Client: The target is co-chaperonin GroES: MAKVNIKPLEDKILVQANEAETTTASGLVIPDTAKEKPQEGTVVAVGPGRWDEDGEKRIPLDVAEGDTVIYSKYGGTEIKYNGEEYLILSARDVLAVVSK

The starting antibody Fv is: VH: DVKLQESGGGLVQPGGSLKLSCAASGFTFSKYAMSWVRQTPEKRLEWVAYILDKGNITYYPDTVKGRFTISRDNAKNTLYLQMNSLKEDTAMYYCARIDTGLIGGKAMDVWGAGTTVTVSS VL: DIQMTQSPSSLSASLGGKVTITCKASQDVVKRVAWYQHKPGKGPRLLIHYASTLHPGIPSRFSGSGSGRDYSFSISNLEPEDIATYYCLQAYSSFTFGGGTKLEIK

Predicted complex (target, then binder):
């Protein structure tokens, strides 16, 4: 069982993809026709947020640790850590938070 | 009927070990994150650990990190807490289900009745 | 670590009355705050999540509000079964409980 020691910077999040299917674990159907095929994953860690325009405080992310999200893979960076695969992406690439 | 039942509590000496179990029924266990929370004798609630649905990712506060290990067996619908090097860990230990599909993040929506651990010198 | 400072630590109120409990987070938790009721011999009971969303099956006399670092929880029309200890919880980064508020009915 692995502990995650990765702390994303700024507005980045660390996501572990759920199994690739035509539907999500919640039953949401993902269209095959999209140029970028959205995926479902679990947020493992979140960054502290980007600085505001004045550089005085962080703007915290609206996505939190443990959220189930639908996201675009485009622009994300795949990494492998302690034998597990993760994706680092901007919170802006999160399309939806899945509710049950 | 969604139900969580803790077991494995008891009296243990300082430096000892104890393993807690939590049996789950009435829901698809493998689709939920799970947590352990304890109530101290001072009536404070302290989060102890949580584990994601696949069992591959775990989280701990610094107070138990390195001493406690949360794990799960999805085939047996059972959550575990291995507690080593026990010291100021006397508490009622609760098993809780985490609903991560709520709008606005995660919450512990179903709880067991707890099991008591007493560390006596 | 995110701290949750809950006030007051105890309350005494009359049946039919209203009480308010507050929690202040050490940082912005983006409404990721839940409120729990805890009675002896039972596990905690989820009342409210996301600062103000009533959990299914919970009476509407329970309410919550807040944003940023500052969150409030109220019980109106107090009933005898509301005697309990109440806790806030931040769920933005892992979990942190407030210190609790013991409610007594006088």
């Amino acid at each position: 069982m692995a502990k995650v020691n990765i702390k994303p910077l700024e507005d980045k999040i660390l996501v572990q993809a759920n199994e690739a299917e035509t539907t999500t674990a919640s039953g949401l159907v993902i269209p095959d026709t999209a140029k970028e095929k959205p995926q479902e994953g679990t947020v493992v860690a979140v960054g502290p947020g980007r600085w505001d325009e004045d550089g005085e405080k962080r703007i915290p992310l609206d996505v939190a640790e443990g959220d189930t999200v639908i996201y675009s893979k485009y622009g994300g960076t795949e990494i492998k850590y302690n034998g597990e695969e993760y994706l680092i992406l901007s919170a802006r690439d999160v399309l939806a938070v899945v509710s049950k | 009927d969604v139900k969580l039942q803790e077991s494995g509590g008891g009296l243990v000496q300082p430096g000892g070990s104890l393993k807690l179990s939590c049996a789950a029924s009435g829901f698809t266990f493998s689709k939920y994150a799970m947590s352990w929370v304890r109530q101290t004798p001072e009536k404070r609630l302290e989060w102890v650990a949580y584990i994601l649905d696949k069992g591959n990712i775990t989280y701990y506060p610094d107070t138990v990190k390195g001493r406690f290990t949360i794990s799960r067996d999805n085939a047996k619908n059972t959550l575990y807490l291995q507690m080593n090097s026990l010291k100021e860990d006397t508490a009622m230990y609760y098993c809780a289900r985490i609903d991560t599909g709520l709008i606005g993040g995660k919450a512990m929506d179903v709880w067991g009745a707890g099991t008591t651990v007493t560390v006596s010198s | 670590d995110i701290q949750m400072t809950q006030s007051p630590s105890s309350l005494s109120a009359s049946l039919g009355g209203k009480v308010t409990i507050t929690c202040k987070a050490s940082q912005d938790v983006v409404k990721r705050v839940a409120w729990y009721q805890h009675k002896p011999g039972k596990g905690p009971r989820l009342l409210i999540h996301y600062a103000s969303t009533l959990h299914p099956g919970i009476p509407s006399r329970f309410s919550g509000s807040g944003s940023g670092r500052d969150y409030s929880f109220s019980i109106s029309n107090l009933e005898p079964e509301d005697i309990a200890t109440y806790y806030c919880l931040q769920a933005y980064s892992s979990f942190t409980f407030g210190g609790g508020t013991k409610l007594e009915i006088k």

Consultant: All structures and binding effects discussed here are predicted by computation, not measured in a laboratory.

Client: Numbering each chain sequentially, what do Y32F in the heavy chain (HC) and Y92E in the light chain (LC) do?

Consultant: They are predicted to impair binding relative to the start, our reference until something beats it. HC Tyr32 has no steady contact, while LC Tyr92 hydrogen-bonds to the backbone of target Leu61. The variant has no reliable pose, but glutamate may suit this acidic loop poorly.

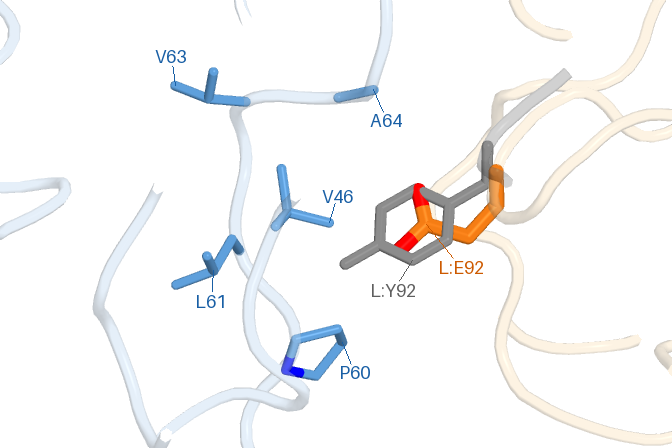
LC Y92E is overlaid on the reference pose near target Pro60 and Leu61, with the old side chain gray, the new orange and target residues blue. Only one of the repeated predictions is pictured each time, with dashes for its possible hydrogen bonds; the text counts only contacts that most of the models share.

Client: What about HC K31R, I51M and G101K with LC R32L?

Consultant: Predicted affinity decreases. LC Arg32 forms a salt bridge with target Asp67 and a hydrogen bond to the target's Asp62 backbone. A leucine side chain can do neither, though without a dependable pose the HC changes remain suspects too.

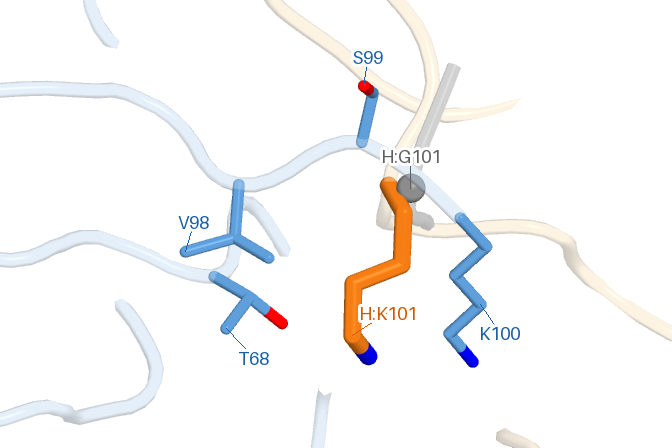
HC G101K is overlaid near target Val98 and Lys100.

Client: And HC D53E and G101Q with LC S93R and S94G?

Consultant: The calculation disfavors them, and the new contacts are uncertain. Glycine removes the LC Ser94 hydroxyl that bonds to target Glu65, but this trial cannot single out that loss.

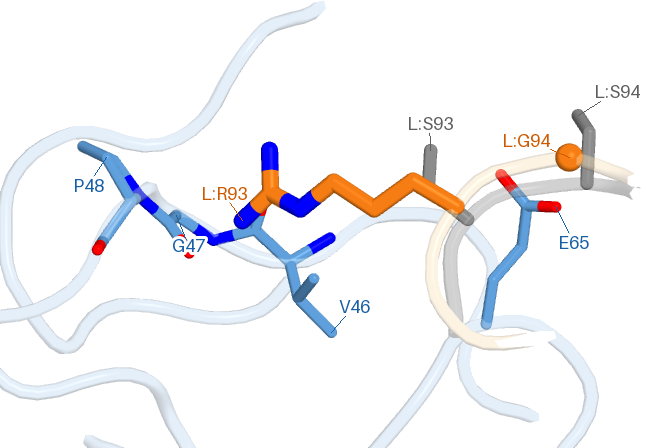
LC S94G and S93R are overlaid near target Val46 and Glu65.

Client: How does HC T100R fare with LC Y92T and S93N?

Consultant: The set is computed to be unfavorable, with no settled pose. HC Thr100 rests against target Gly66, where arginine may be too bulky, and threonine may be too short to replace LC Tyr92.

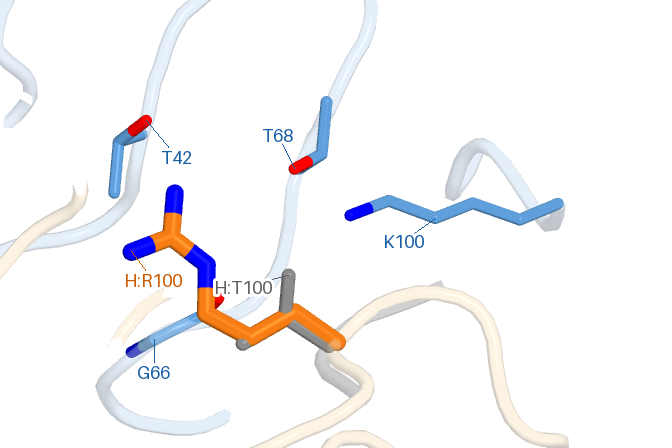
HC T100R is overlaid near target Gly66 and Lys100.

Client: What happens with HC Y50F, K54S, D99S and G101S?

Consultant: They are predicted to be damaging. Phenylalanine lacks the hydroxyl through which HC Tyr50 bonds to target Glu65, and serine lacks HC Lys54's reach toward the target's Ala17 backbone. Either could matter, but the variant cannot be placed reliably.

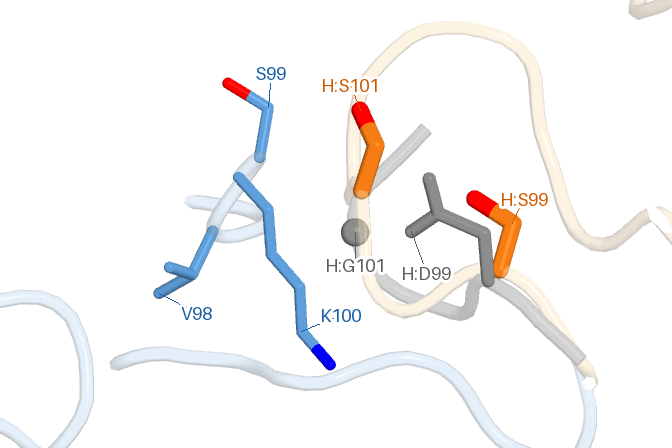
HC G101S and D99S are overlaid near target Ser99 and Lys100.

Client: Suppose HC Y50F comes with HC D99E and LC S93M?

Consultant: Predicted affinity falls, and the pose is unresolved. HC Asp99 and LC Ser93 only graze the target, so the missing HC Tyr50 hydroxyl is a plausible cause.

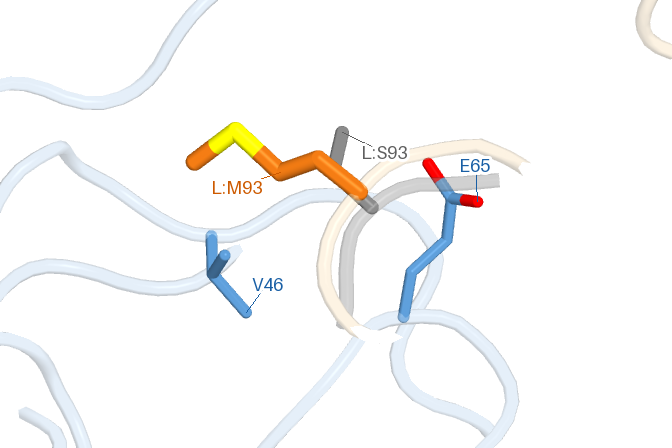
LC S93M is overlaid near target Val46 and Glu65.

Client: What of LC R32T and Y92L?

Consultant: The pair is disfavored by the calculation. No trustworthy pose emerges, but the original residues hydrogen-bond to the target backbone at Asp62 and Leu61 respectively, and their shorter, uncharged replacements probably fit that loop less well.

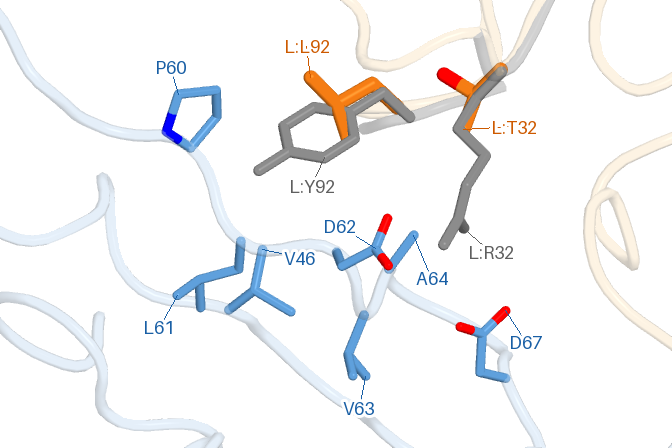
LC Y92L and R32T are overlaid near target Leu61, Asp62 and Asp67.

Client: How about HC D99E, G101L and I103P?

Consultant: These are predicted to improve binding greatly, and the variant becomes the reference. HC Leu101 keeps glycine's backbone hydrogen bond with target Lys100 and adds packing against target Thr68, Val98 and Lys100. The longer HC Glu99 forms a salt bridge with that lysine, which aspartate only brushes. HC Pro103, like isoleucine, hardly meets target Ser99.

A better modelled grip on the target's C-terminal tail probably outweighs the contacts lost at HC Lys31 and Thr100, though no change is isolated.

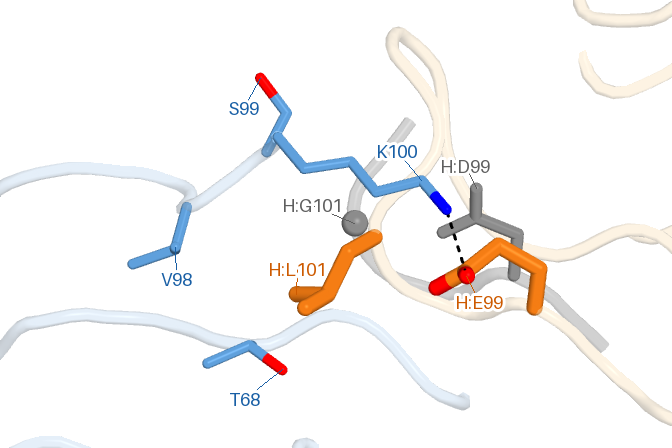
HC G101L and D99E are shown with target Thr68, Val98 and Lys100.

Client: What follows from the reversal HC E99D, together with LC S94K?

Consultant: Predicted affinity increases, and both carry forward. HC Asp99 now holds the salt bridge to target Lys100, so glutamate's length appears unnecessary. LC Lys94 keeps the backbone hydrogen bond to target Glu65 but loses serine's side-chain bond. LC Tyr92 gains packing with target Val46, while HC Leu101 loses it with target Thr68. These contacts do not clearly explain the gain, although a positive charge near target Glu65 may help.

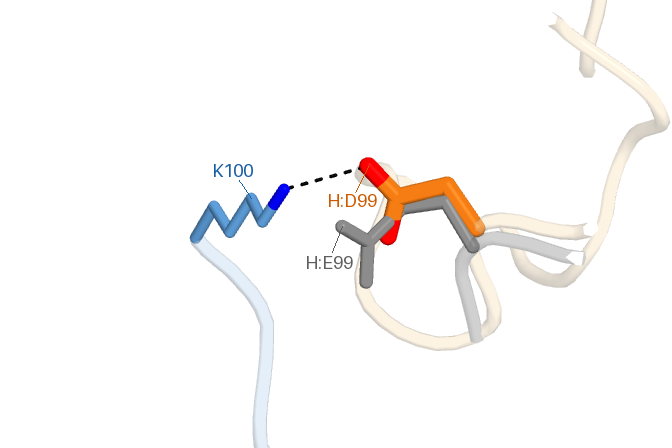
HC E99D is shown with target Lys100.

Client: And HC A33F and I57L with LC A91G and S93V?

Consultant: The combination is predicted to be advantageous and becomes the reference. HC Ile57 lies against target Val44, whereas leucine also reaches target Ala2 and Val4, suggesting a better fit to this hydrophobic patch. The other new residues make only glancing contact. LC Arg32 gains a salt bridge to target Asp62, and LC Tyr92 shifts its packing from target Val46 to Leu61. Credit belongs to the set.

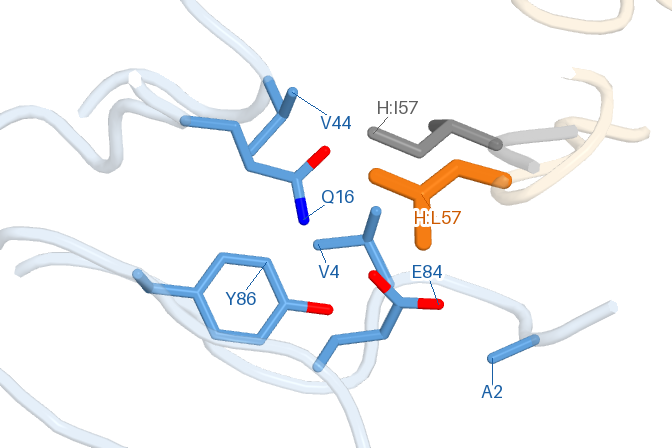
HC I57L is shown with target Ala2, Val4 and Val44.

Client: What do HC G55E, Y59H and P103I give?

Consultant: Predicted affinity decreases sharply. HC Tyr59 sits against target Val4 and Glu65 and hydrogen-bonds to the target's Val44 backbone. The smaller histidine may not span those partners, but the pose is uncertain and the other changes could reshape their loops.

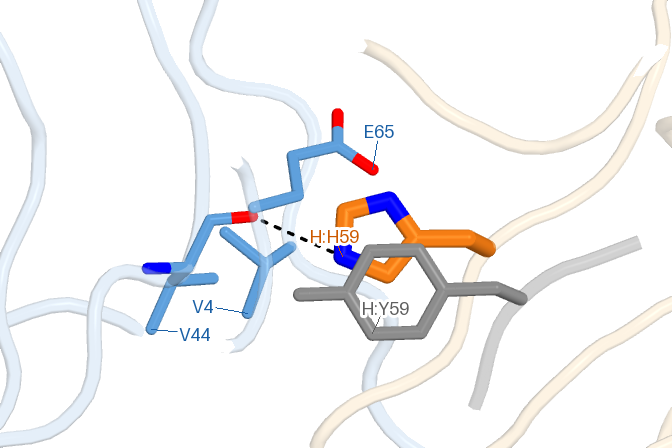
HC Y59H is shown with target Val4, Val44 and Glu65.

Client: How do HC L57W, T58I, Y59L and L102N compare?

Consultant: They are computed to be highly unfavorable, leaving no credible pose. HC Leu57, Thr58 and Tyr59 engage the target's N-terminal segment and Val44. Tryptophan may crowd that patch, and leucine cannot supply tyrosine's hydrogen bond.

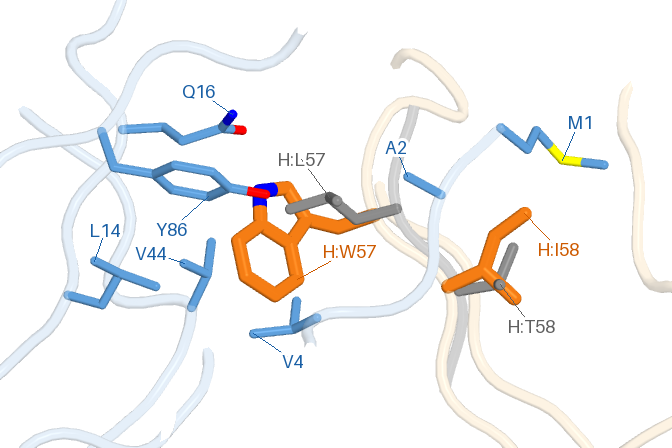
HC L57W and T58I are overlaid near target Met1, Ala2, Val4 and Val44.

Client: What about HC L57V, L101Y and G105L?

Consultant: They are predicted to impair binding severely. The shorter HC Val57 keeps target Val4 and Val44 but loses Ala2. HC Tyr101 trades leucine's contacts with target Val98 and Lys100 for a backbone hydrogen bond to target Ser99, and the HC Asp99 salt bridge disappears. HC Leu105 finds no steady partner. The aromatic ring may be too large to seat against the tail.

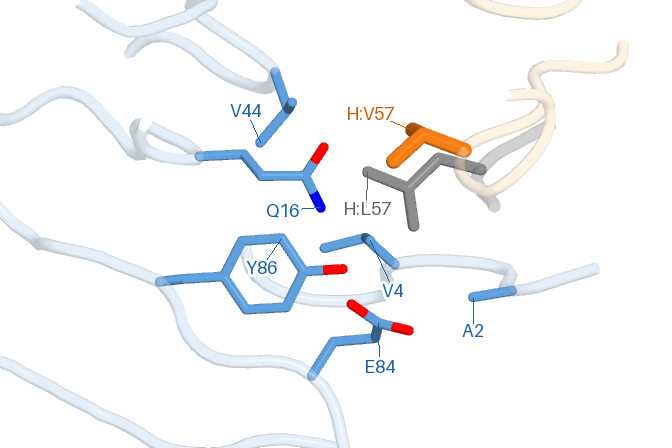
HC L57V is shown with target Ala2, Val4 and Val44.

Client: What is the effect of HC Y59N, T100D and L102Y?

Consultant: The set is predicted to be very damaging. HC Thr100 and Leu102 only skim the target, so suspicion falls on losing HC Tyr59, whose ring and reach asparagine cannot match. With no reliable pose, that remains an inference.

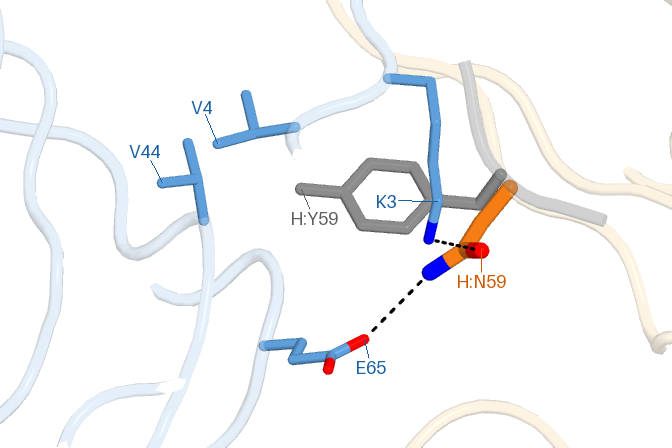
HC Y59N is shown with target Val4, Val44 and Glu65.

Client: And HC D99G with T100V?

Consultant: The calculation strongly disfavors them. Neither new residue keeps steady contact, and the salt bridge to target Lys100 is gone. HC Leu101 also loses its packing with target Val98 and its backbone bond to target Lys100, suggesting that these tail contacts depend on one another.

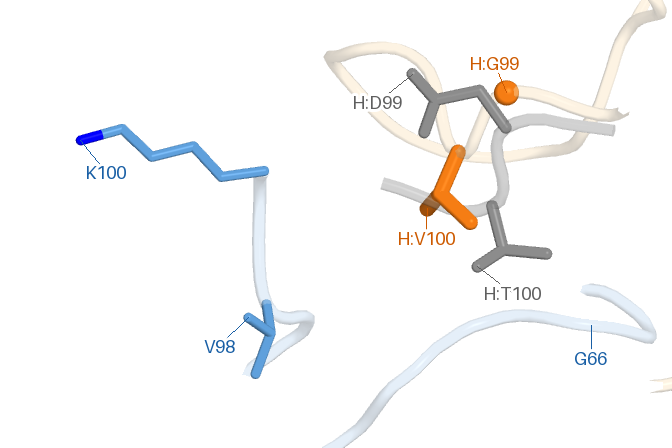
HC T100V and D99G are shown with target Gly66, Val98 and Lys100.

Client: How do HC Y59T and G105H fare with LC G91R?

Consultant: Predicted affinity falls steeply, and the pose is unresolved. Threonine is probably too short to replace HC Tyr59. HC Gly105 lies near target Asp67, and LC Gly91 near target Ala64 and Glu65, where larger side chains may lack room.

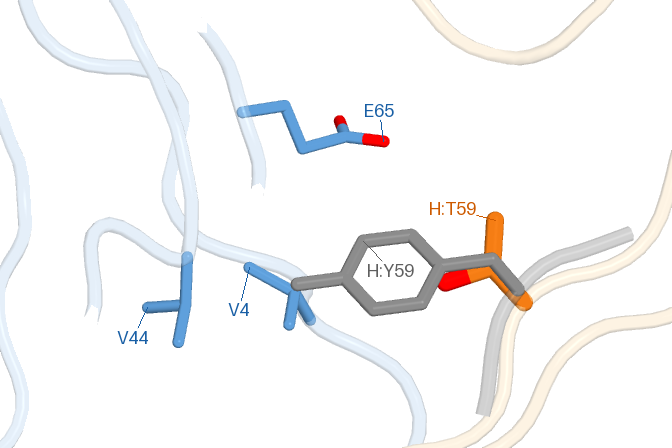
HC Y59T is overlaid near target Val4, Val44 and Glu65.

Client: What about LC D28E and R32E?

Consultant: The pair is computed to be strongly unfavorable. LC Asp28 rests on target Pro60, while LC Arg32 forms salt bridges with target Asp62 and Asp67. The new contacts are uncertain, but replacing arginine with glutamate probably turns attraction into repulsion.

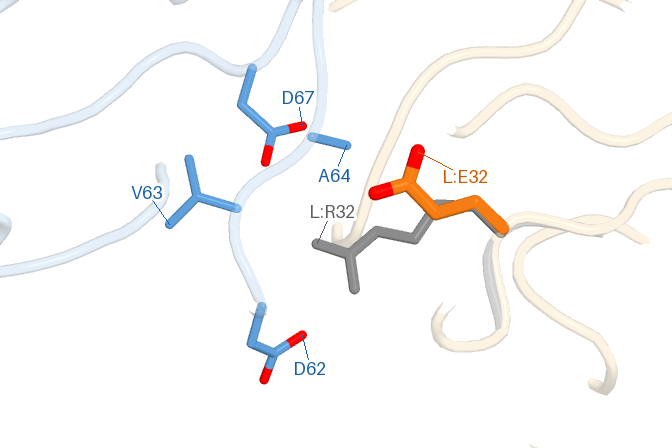
LC R32E is overlaid near target Asp62 and Asp67.

Client: Which design is best overall?

Consultant: The reference from the tenth trial, predicted to bind far better than the start, with a confidently modelled interface. It carries HC A33F, I57L, G101L and I103P with LC A91G, S93V and S94K.

Its sequence is: VH: DVKLQESGGGLVQPGGSLKLSCAASGFTFSKYFMSWVRQTPEKRLEWVAYILDKGNLTYYPDTVKGRFTISRDNAKNTLYLQMNSLKEDTAMYYCARIDTLLPGGKAMDVWGAGTTVTVSS VL: DIQMTQSPSSLSASLGGKVTITCKASQDVVKRVAWYQHKPGKGPRLLIHYASTLHPGIPSRFSGSGSGRDYSFSISNLEPEDIATYYCLQGYVKFTFGGGTKLEIK

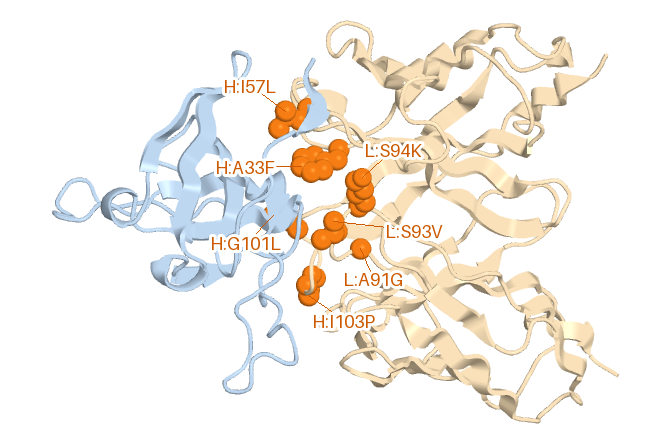
The whole final complex is shown with the target pale blue, the binder pale orange and side chains that differ from the start as orange spheres.

Client: What does this target want from a binder?

Consultant: At the target's C-terminal tail, the predictions favor an acid at HC 99 to pair with target Lys100, and leucine at HC 101 to cover target Val98. On the hydrophobic patch of target Ala2, Val4 and Val44, they favor leucine at HC 57 and tyrosine at HC 59, with HC Asn56 and Thr58 bonding to the target's Ala2 backbone.

Along the target's acidic loop, they favor positive charges and hydrogen-bond donors: LC Arg32 for target Asp62 and Asp67, HC Tyr50 and Lys106 for target Glu65, and LC Tyr92 for the target's Leu61 backbone.

They disfavor variants that replace these tyrosines or LC Arg32, remove the acid at HC 99, or put large aromatics at HC 57 or 101. Because every trial combines changes, each preference is an inference.